# Designing a minibinder for a TF-B3 domain

The target is a TF-B3 domain-containing protein from malvids.

Target sequence: MKMISKLLTNTDVEKSLLVPSSSLGVLPFEEGHFFNINVIDKVGKAWSFPCFIQQSEGIESSVVSVGWLKFLCDRDVRVGDMVFLHQESMDDDSTGTGAQLKIEVKRKIRLLGEDIWAAVE

Starting binder: MTIEEKLYAKLSDYFNFPIPGVDDRGLGGEELYYAIDLDNPDDVDDLMFAVKGDSVTFQDKDGNQRRVSLN

Predicted starting complex, target first:
């Protein structure tokens, strides 16, 4: 199941990843609070990202700031790349009830006059 | 003192690394700050804190939400 796909902006790459709170299942009364998400990248490395639930004034949907700078320093992520943050069901894992978050980054490359999305590692 | 100097002075007793950057994407009037140790990325968790006025909110190493005054 795909939770988030986003075309990365300059701010996402240089500061924090902004995502809608509904995409992470965050309840509205948790605004102004931090939490952590645990994600696994394509090579199986585990990451823990601090997240801050932005306070919203008069709007039902809120935004979460995801602190992923350590991931960016480890990867060659660029503005215009696309990030995917998706939940993977692991029925064979006894901890599968917690749902495993996976992170992928893809880059548009031009090949023989066509644009394709290729995995960034 | 700048806000960065106040943050460093106030929060360095909670954490053993410098505060390297600022993220001003706080939609509710918060400014977000990060502390990571780029020289030892495997030994230090990413740390964020939110500043609104003179108040700083953060999550300590035990997962508790903390709020302190910069004054």
């Amino acid at each position: 199941m795909k939770m988030i796909s986003k075309l990365l902006t300059n701010t996402d790459v240089e500061k924090s990843l902004l995502v809608p709170s509904s995409s992470l299942g965050v309840l509205p009364f948790e605004e102004g609070h931090f939490f952590n998400i645990n994600v696994i990248d394509k090579v199986g490395k585990a990451w823990s990202f601090p997240c801050f639930i932005q306070q919203s004034e008069g709007i039902e949907s809120s935004v979460v700031s995801v602190g992923w700078l350590k991931f960016l320093c480890d990867r060659d992520v660029r503005v215009g790349d696309m990030v995917f943050l998706h939940q993977e069901s692991m029925d064979d894992d006894s901890t599968g009830t917690g749902a495993q978050l996976k992170i992928e980054v893809k880059r548009k490359i031009r090949l023989l006059g066509e644009d394709i999305w290729a995995a960034v590692e | 003192m700048t806000i960065e100097e106040k943050l460093y002075a106030k929060l360095s007793d909670y954490f053993n690394f410098p505060i390297p950057g600022v993220d001003d994407r706080g939609l509710g009037g918060e400014e977000l700050y990060y502390a990571i140790d780029l020289d030892n990325p495997d030994d230090v968790d990413d740390l964020m804190f939110a500043v609104k006025g003179d108040s700083v909110t953060f999550q300590d190493k035990d997962g508790n939400q903390r709020r302190v005054s910069l004054n």

Every structure and outcome here is a computer prediction, with no experimental confirmation.

1. Problem: In the starting binder, our first reference, R25 rests on target K15, M48 lies against target F34, P50 and G67, and L47 has no consistent partner. Could R25K, L47F and M48G weaken the interaction? Solution: Yes, they likely do, so the reference stays. The variant cannot be placed reliably on the target. Glycine may leave a hydrophobic gap where methionine sat, though the three effects cannot be separated.

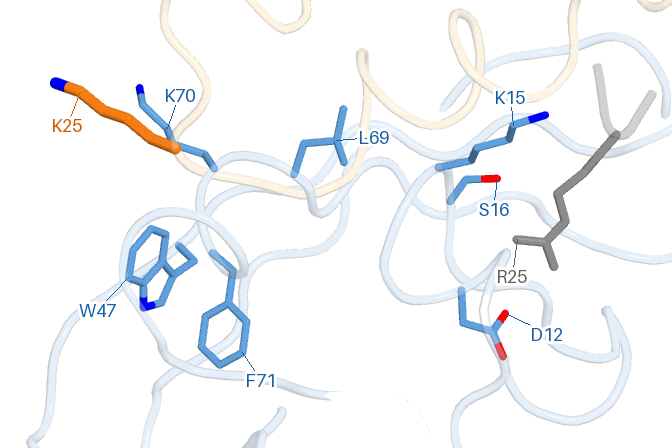
R25K overlaid on the reference pose near target D12, K15 and S16, with the old side chain gray, the new one orange and target residues blue. In every panel, a dashed line is a polar contact in that particular model; the description keeps to bonds found in a majority of the models.

2. Problem: Binder L32 touches target F52, A50 meets target F34 and F52, and P41 grazes target K70. Do L32K, P41E and A50R make the association less stable? Solution: Yes, predicted stability falls, and the variant is dropped. No dependable binding position emerges, perhaps because charged side chains suit this aromatic patch poorly.

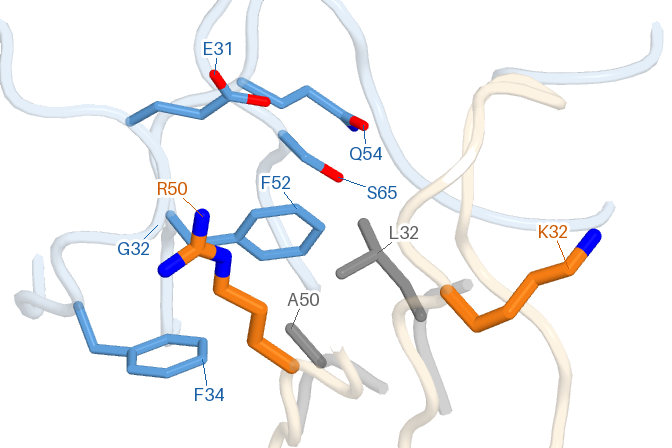
A50R and L32K beside target F34, F52 and Q54.

3. Problem: Binder Q65, on the fifth strand, touches target H33 and F34 and hydrogen-bonds to the latter's backbone. Claim: Q65Y makes a better binder. Agree or disagree? Solution: Disagree; it is predicted to bind worse and is set aside. Its placement is uncertain. Tyrosine probably cannot reproduce the bond made by glutamine's amide.

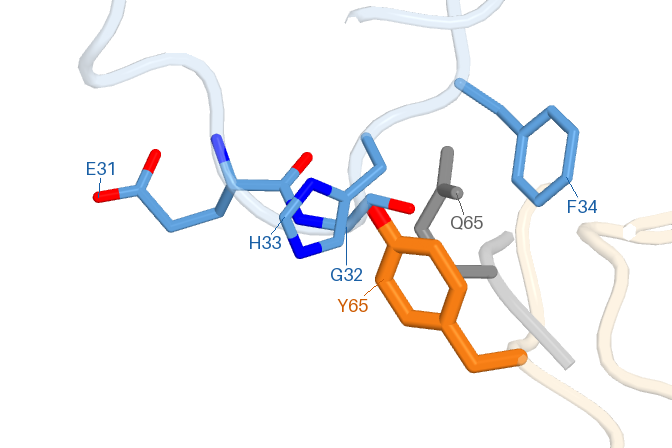
Q65Y beside target G32, H33 and F34.

4. Problem: Binder loop residue D42 has no lasting contact with the target. Could D42I weaken the interaction? Solution: Yes, weaker binding is expected, so D42 stays. The modelled complex becomes unreliable, and the contacts do not explain why.

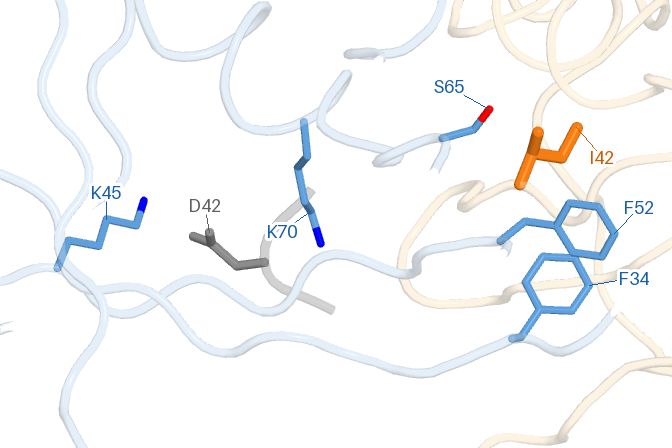
D42I overlaid on the reference pose, with target K45 and K70 among the residues drawn.

5. Problem: Binder Q59, on the fourth strand, leans on target F34 and hydrogen-bonds to target N36. Does Q59M destabilize the association? Solution: No, computed stability is about the same, and the reference is unchanged. M59 touches target F34 and F35, while binder D46 gains a salt bridge to target K70. These gains may offset the lost hydrogen bond.

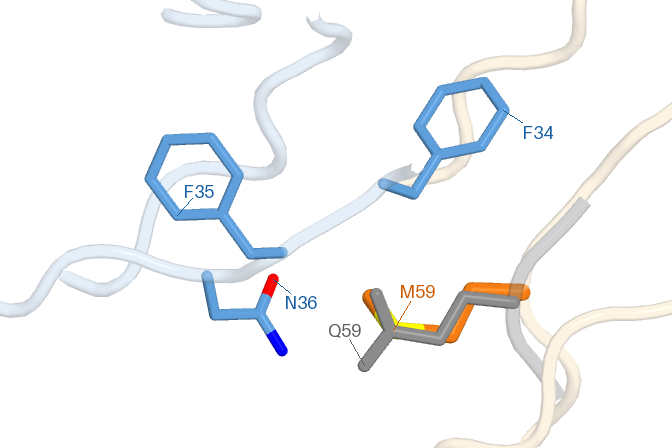
Q59M beside target F34, F35 and N36.

6. Problem: Binder E30 touches target F52, V44 bonds through its backbone to target K70, and Q59 contacts target F34 and N36. Claim: E30Y, V44D and Q59R improve on the reference. Agree or disagree? Solution: Agree; predicted binding is better, and this variant becomes the reference. Y30 lies against target E31, G32 and F52, D44 meets target W47, and R59 keeps the bond to target N36. Binder R25 and L27 gain contacts with target Q54, while T57 loses target F34. Broader aromatic packing may help, but no substitution is isolated.

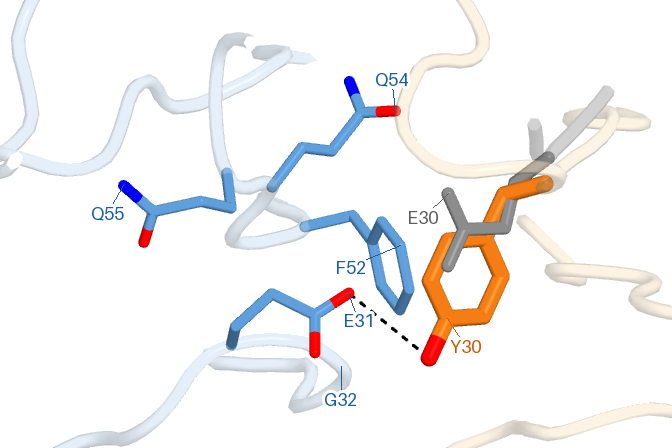
E30Y beside target E31, G32 and F52.

7. Problem: Binder Y34 touches target L69, D43 and D46 contact target K70, and F58 brushes target F34. Could Y34I, D43K, D46A and F58I weaken the interaction? Solution: Yes, a large loss is predicted, and none is kept. No convincing complex forms. Removing acids near a target lysine could hurt, as could losing either aromatic ring.

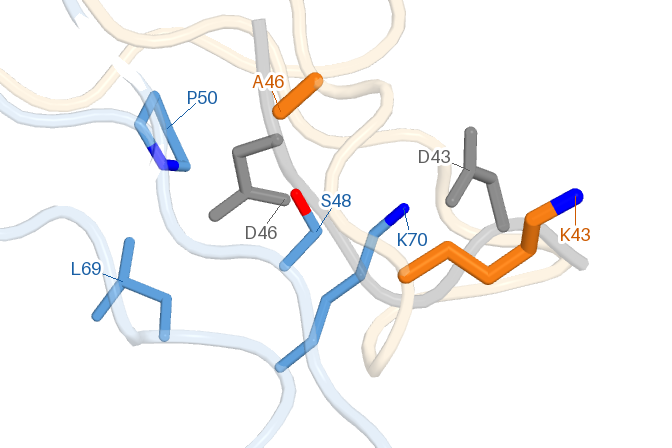
D46A and D43K overlaid on the reference pose near target S48, P50, L69 and K70.

8. Problem: Binder loop residue D46 sits against target K70. Does D46E make the association less stable? Solution: No, the modelled association becomes more stable, and E46 is carried forward. It touches target G67 and L69 and hydrogen-bonds to the backbone of target W68 and L69. The extra methylene probably brings the carboxylate within reach of those backbone amides. Elsewhere, binder L27 gains target S56, and D23 loses a bond to the target S16 backbone.

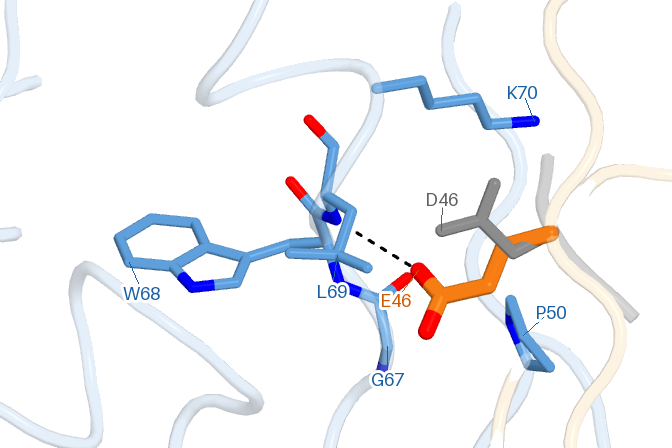
D46E beside target G67, W68, L69 and K70.

9. Problem: Binder Y34 rests on target L69, D45 forms a salt bridge with target K70, and F58 skims target F34. Claim: Y34R, D45G and F58K give a better binder. Agree or disagree? Solution: Disagree; predicted binding is far worse, and the reference stands. The variant has no clear position on the target. Replacing aromatics with charges may disturb the interface or the fold, and glycine cannot keep the salt bridge.

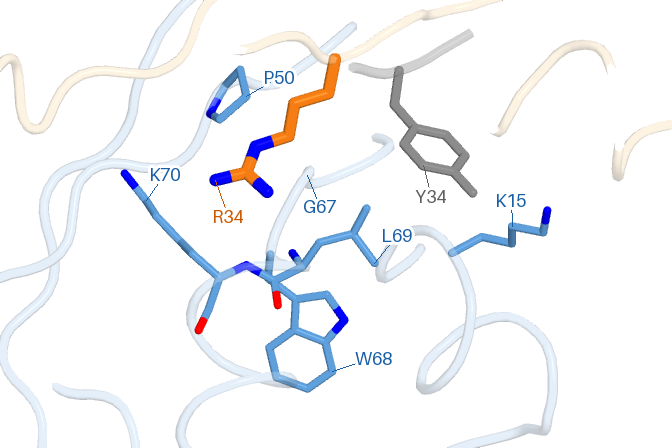
Y34R overlaid on the reference pose near target K15, G67 and L69.

10. Problem: Binder D23 contacts target K15 and S16, M48 touches target F34 and P50, and A50 touches target F34 and F52. Could D23H, M48F and A50Y weaken the interaction? Solution: Yes, it is expected to weaken greatly, so all three are discarded. The binding geometry is unresolved. Two added rings may crowd a patch that alanine and flexible methionine already fill.

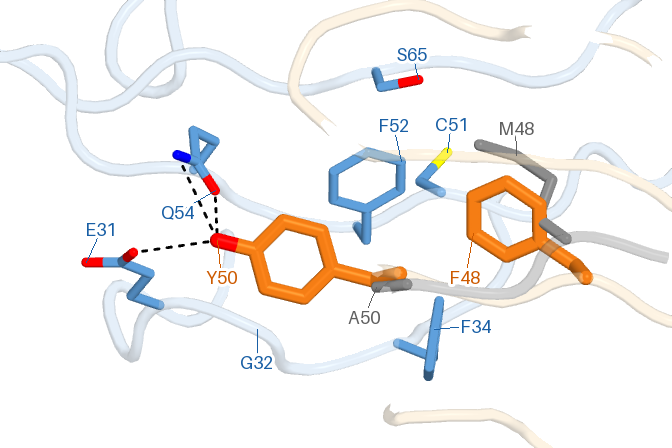
A50Y and M48F beside target F34, C51 and F52.

11. Problem: Binder loop residue D45 pairs with the charge of target K70. Does D45T destabilize the association? Solution: No, predicted stability rises, and T45 joins the reference. It hydrogen-bonds to the target S48 backbone and touches target P50. Binder D24, R25 and L27 gain contacts with target K15, S16 and L18, respectively, while R25 leaves the like-charged target K6, and some contacts with target Q54 and S56 lapse. This resettling may outweigh the lost salt bridge.

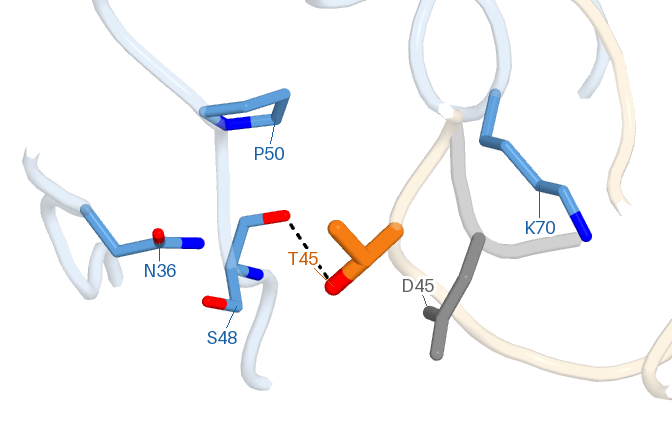
D45T beside target S48, P50 and K70.

12. Problem: Binder Y34 touches target K15 and L69 and bonds to the target E14 backbone, while K52 and F58 only graze target E31 and F34, respectively. Claim: Y34Q, K52T and F58I beat the reference. Agree or disagree? Solution: Disagree; computed binding is much worse, and the variant is dropped. No trustworthy arrangement appears. Lost aromatic packing is a plausible cause, at either binder position 34 or 58.

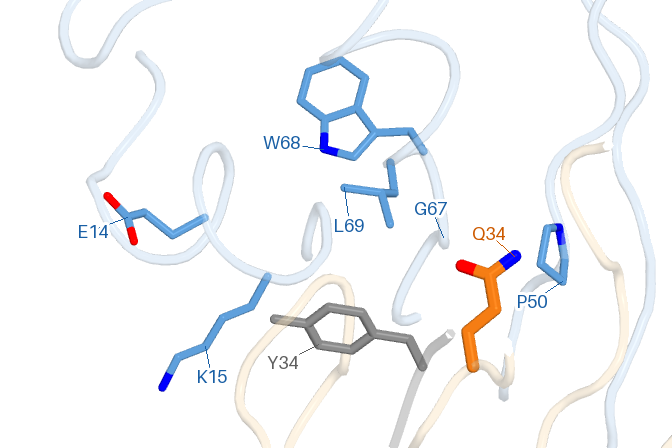
Y34Q overlaid on the reference pose near target E14, K15 and L69.

13. Problem: On the binder's first strand, P20 has no regular partner and V22 brushes target K15; on its second, Y34 contacts target E14, K15 and L69. Could P20I, V22K and Y34F weaken the interaction? Solution: Unlikely; they are predicted to strengthen it, and all are kept. I20 reaches target L69, K22 remains peripheral, and binder F34 lies on target S16, G67 and L69. Binder E46 also gains contacts with target W68. The tyrosine hydroxyl seems dispensable here, and hydrophobic cover for target L69 may explain the joint gain.

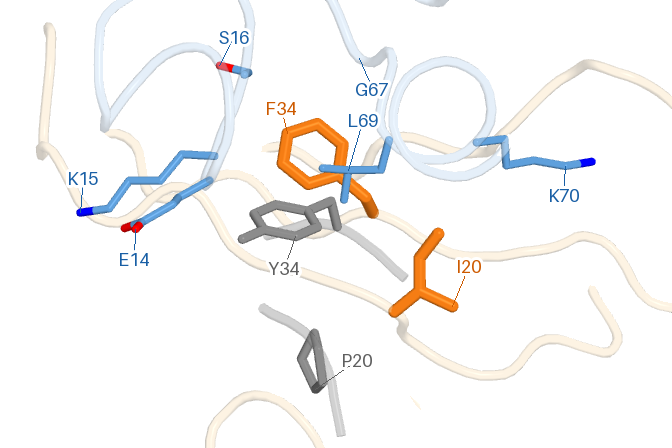
Y34F and P20I beside target K15, S16, G67 and L69.

14. Problem: Binder A9 in the helix, E31 on the second strand, and G26 and I36 in loops all lack persistent target contacts. Do A9E, G26N, E31D and I36D make the association less stable? Solution: No, it is modelled as more stable, giving a new reference. Only D36 finds a partner, forming a salt bridge with target K70. That is the likeliest explanation, although the other substitutions may contribute.

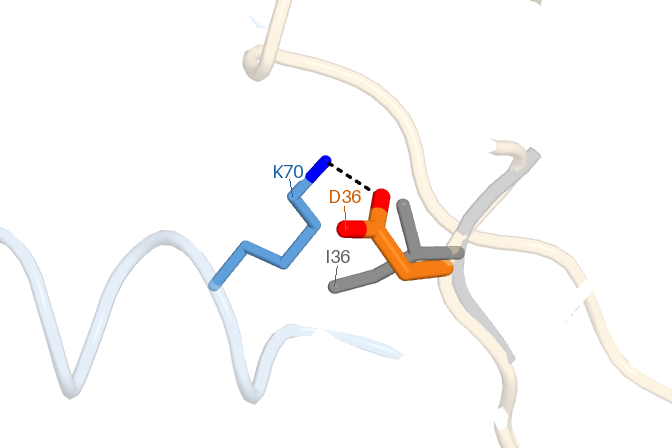
I36D beside target K70.

15. Problem: Binder D36 pairs with target K70, and T57 touches target F34. Binder Q65 rests on target H33 and bonds to the backbone of target G32 and F34. Claim: D36Y, T57M and Q65T improve binding. Agree or disagree? Solution: Disagree; predicted binding is worse, and the reference holds. Y36 touches target K70, M57 touches target F34 and F52, and T65 meets target F34. This packing apparently cannot repay the lost salt bridge and hydrogen bonds.

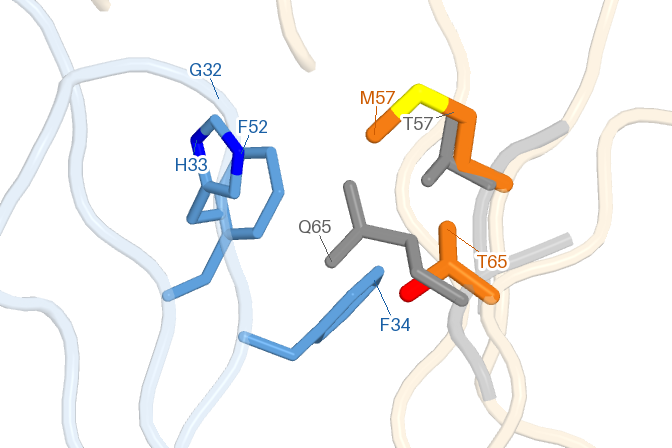
T57M and Q65T beside target G32, H33, F34 and F52.

16. Problem: Binder L27 contacts target L18 and Q54, and G28 bonds backbone to backbone with target Q55. Binder A50 sits on target F34 and F52, while F58 skims the former. Could L27E, G28I, A50I and F58I weaken the interaction? Solution: Yes, a steep drop is predicted, and none is retained. The variant cannot be positioned with confidence. The loop may need leucine's hydrophobicity and glycine's flexibility, though either strand substitution could also be responsible.

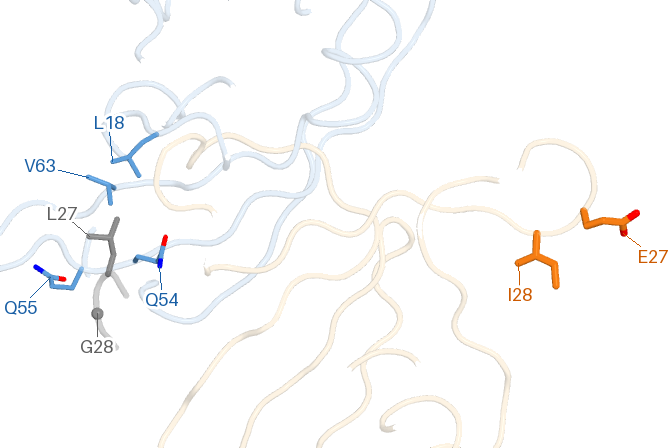
L27E and G28I overlaid on the reference pose near target L18, Q54, Q55 and V63.

17. Problem: Binder F34 touches target S16, G67 and L69, F58 grazes target F34, and Q65 holds target G32, H33 and F34. Do the binder substitutions F34Q, F58L and Q65Y destabilize the association? Solution: Yes, computed stability declines, so the reference stays. Q34 bonds to the target K15 backbone and touches target L69, L58 has no stable partner, and Y65 leans on target F34. Binder M48 loses target C51 and F52. The missing Q65 hydrogen bonds probably contribute, since Q65Y also fares worse alone.

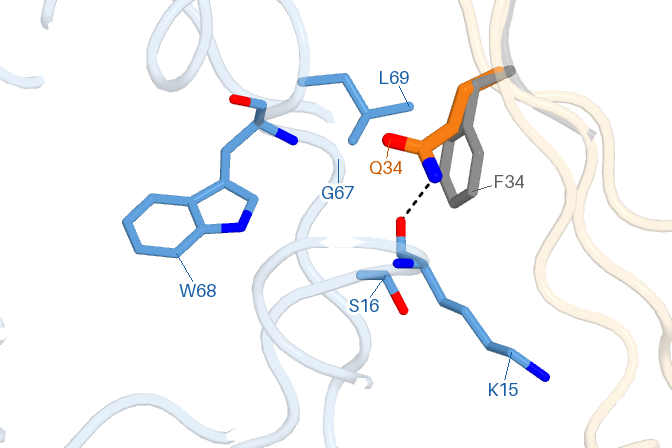
Binder F34Q beside target K15, S16, G67 and L69.

18. Problem: Binder Q65 touches target H33 and bonds to the backbone on either side of it. Claim: Q65I makes a better binder. Agree or disagree? Solution: Disagree; it is predicted to bind far worse, and Q65 remains. No reliable complex emerges. Isoleucine's side chain cannot form hydrogen bonds, which supports the idea that this site needs glutamine's reach and polar tip.

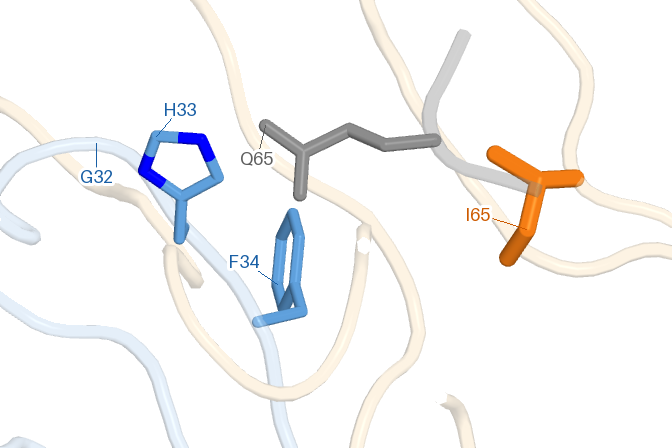
Q65I overlaid on the reference pose near target G32, H33 and F34.

19. Problem: Binder D24 forms a salt bridge with target K15, and F58 brushes target F34. Binder E46 nestles against target P50 and G67 through K70, bonding to the backbone of W68, L69 and K70. Could D24S, E46Q and F58G weaken the interaction? Solution: Yes, the expected loss is large, and the variant is rejected. S24 and G58 hardly reach the target. Q46 retains only target P50, G67 and the L69 backbone bond, and binder D44 loses its bond to target S48. An amide probably suits a cluster of hydrogen-bond donors less well than a carboxylate, but the lost salt bridge and a glycine within a strand may also matter.

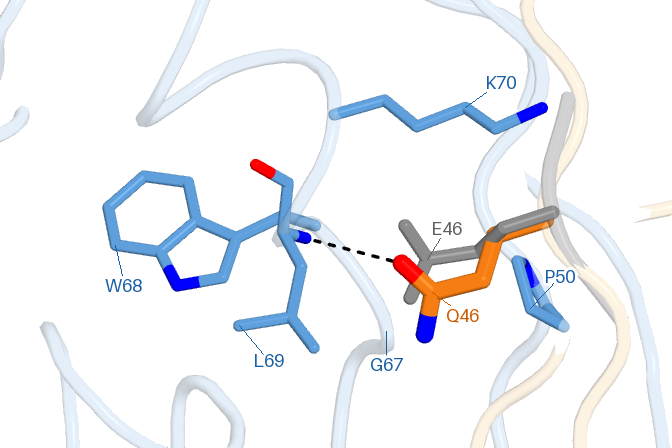
E46Q beside target P50, G67, W68, L69 and K70.

The best design overall is variant 14, predicted to bind far better than the start, with a confidently modelled interface. It carries A9E, P20I, V22K, G26N, E30Y, E31D, Y34F, I36D, V44D, D45T, D46E and Q59R.

Final binder: MTIEEKLYEKLSDYFNFPIIGKDDRNLGGYDLYFADDLDNPDDDTELMFAVKGDSVTFRDKDGNQRRVSLN

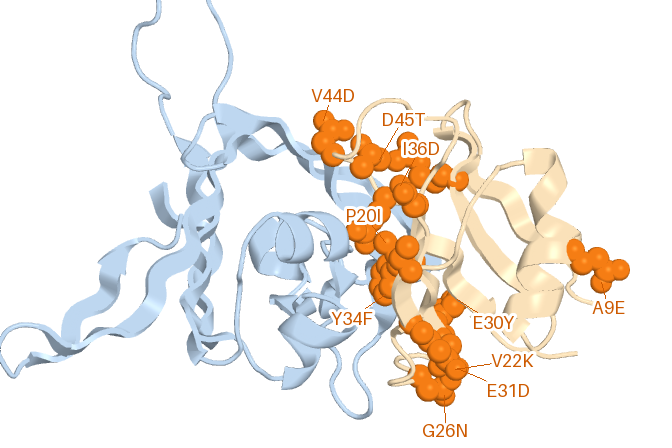
The whole final complex, with the target pale blue, the binder pale orange and side chains that differ from the start as orange spheres.

What does this target want? The predictions favor polar side chains that reach its backbone: glutamate at binder position 46 for target W68 through K70, and glutamine at 65 for target G32 and F34. Single substitutions support both choices, along with threonine over aspartate at 45.

With less direct evidence, they favor hydrophobic cover for target F34 and F52 from binder Y30, L32, M48 and a small A50, and for target L69 from binder I20 and an aromatic ring at 34. Around these patches, binder D24 and D36 pair with target K15 and K70, while the backbone of binder L27 and G28 holds target Q54 and Q55.

The predictions argue against replacing binder Q65 or D42 with a hydrophobic residue and, more tentatively, against neutralizing E46 or adding bulk or charge at 50. Binder F58 is also best left alone: it scarcely meets the target, yet every variant that changes it fares worse, including all those that remove the ring at 34. It may support the fold, but its effect is never isolated.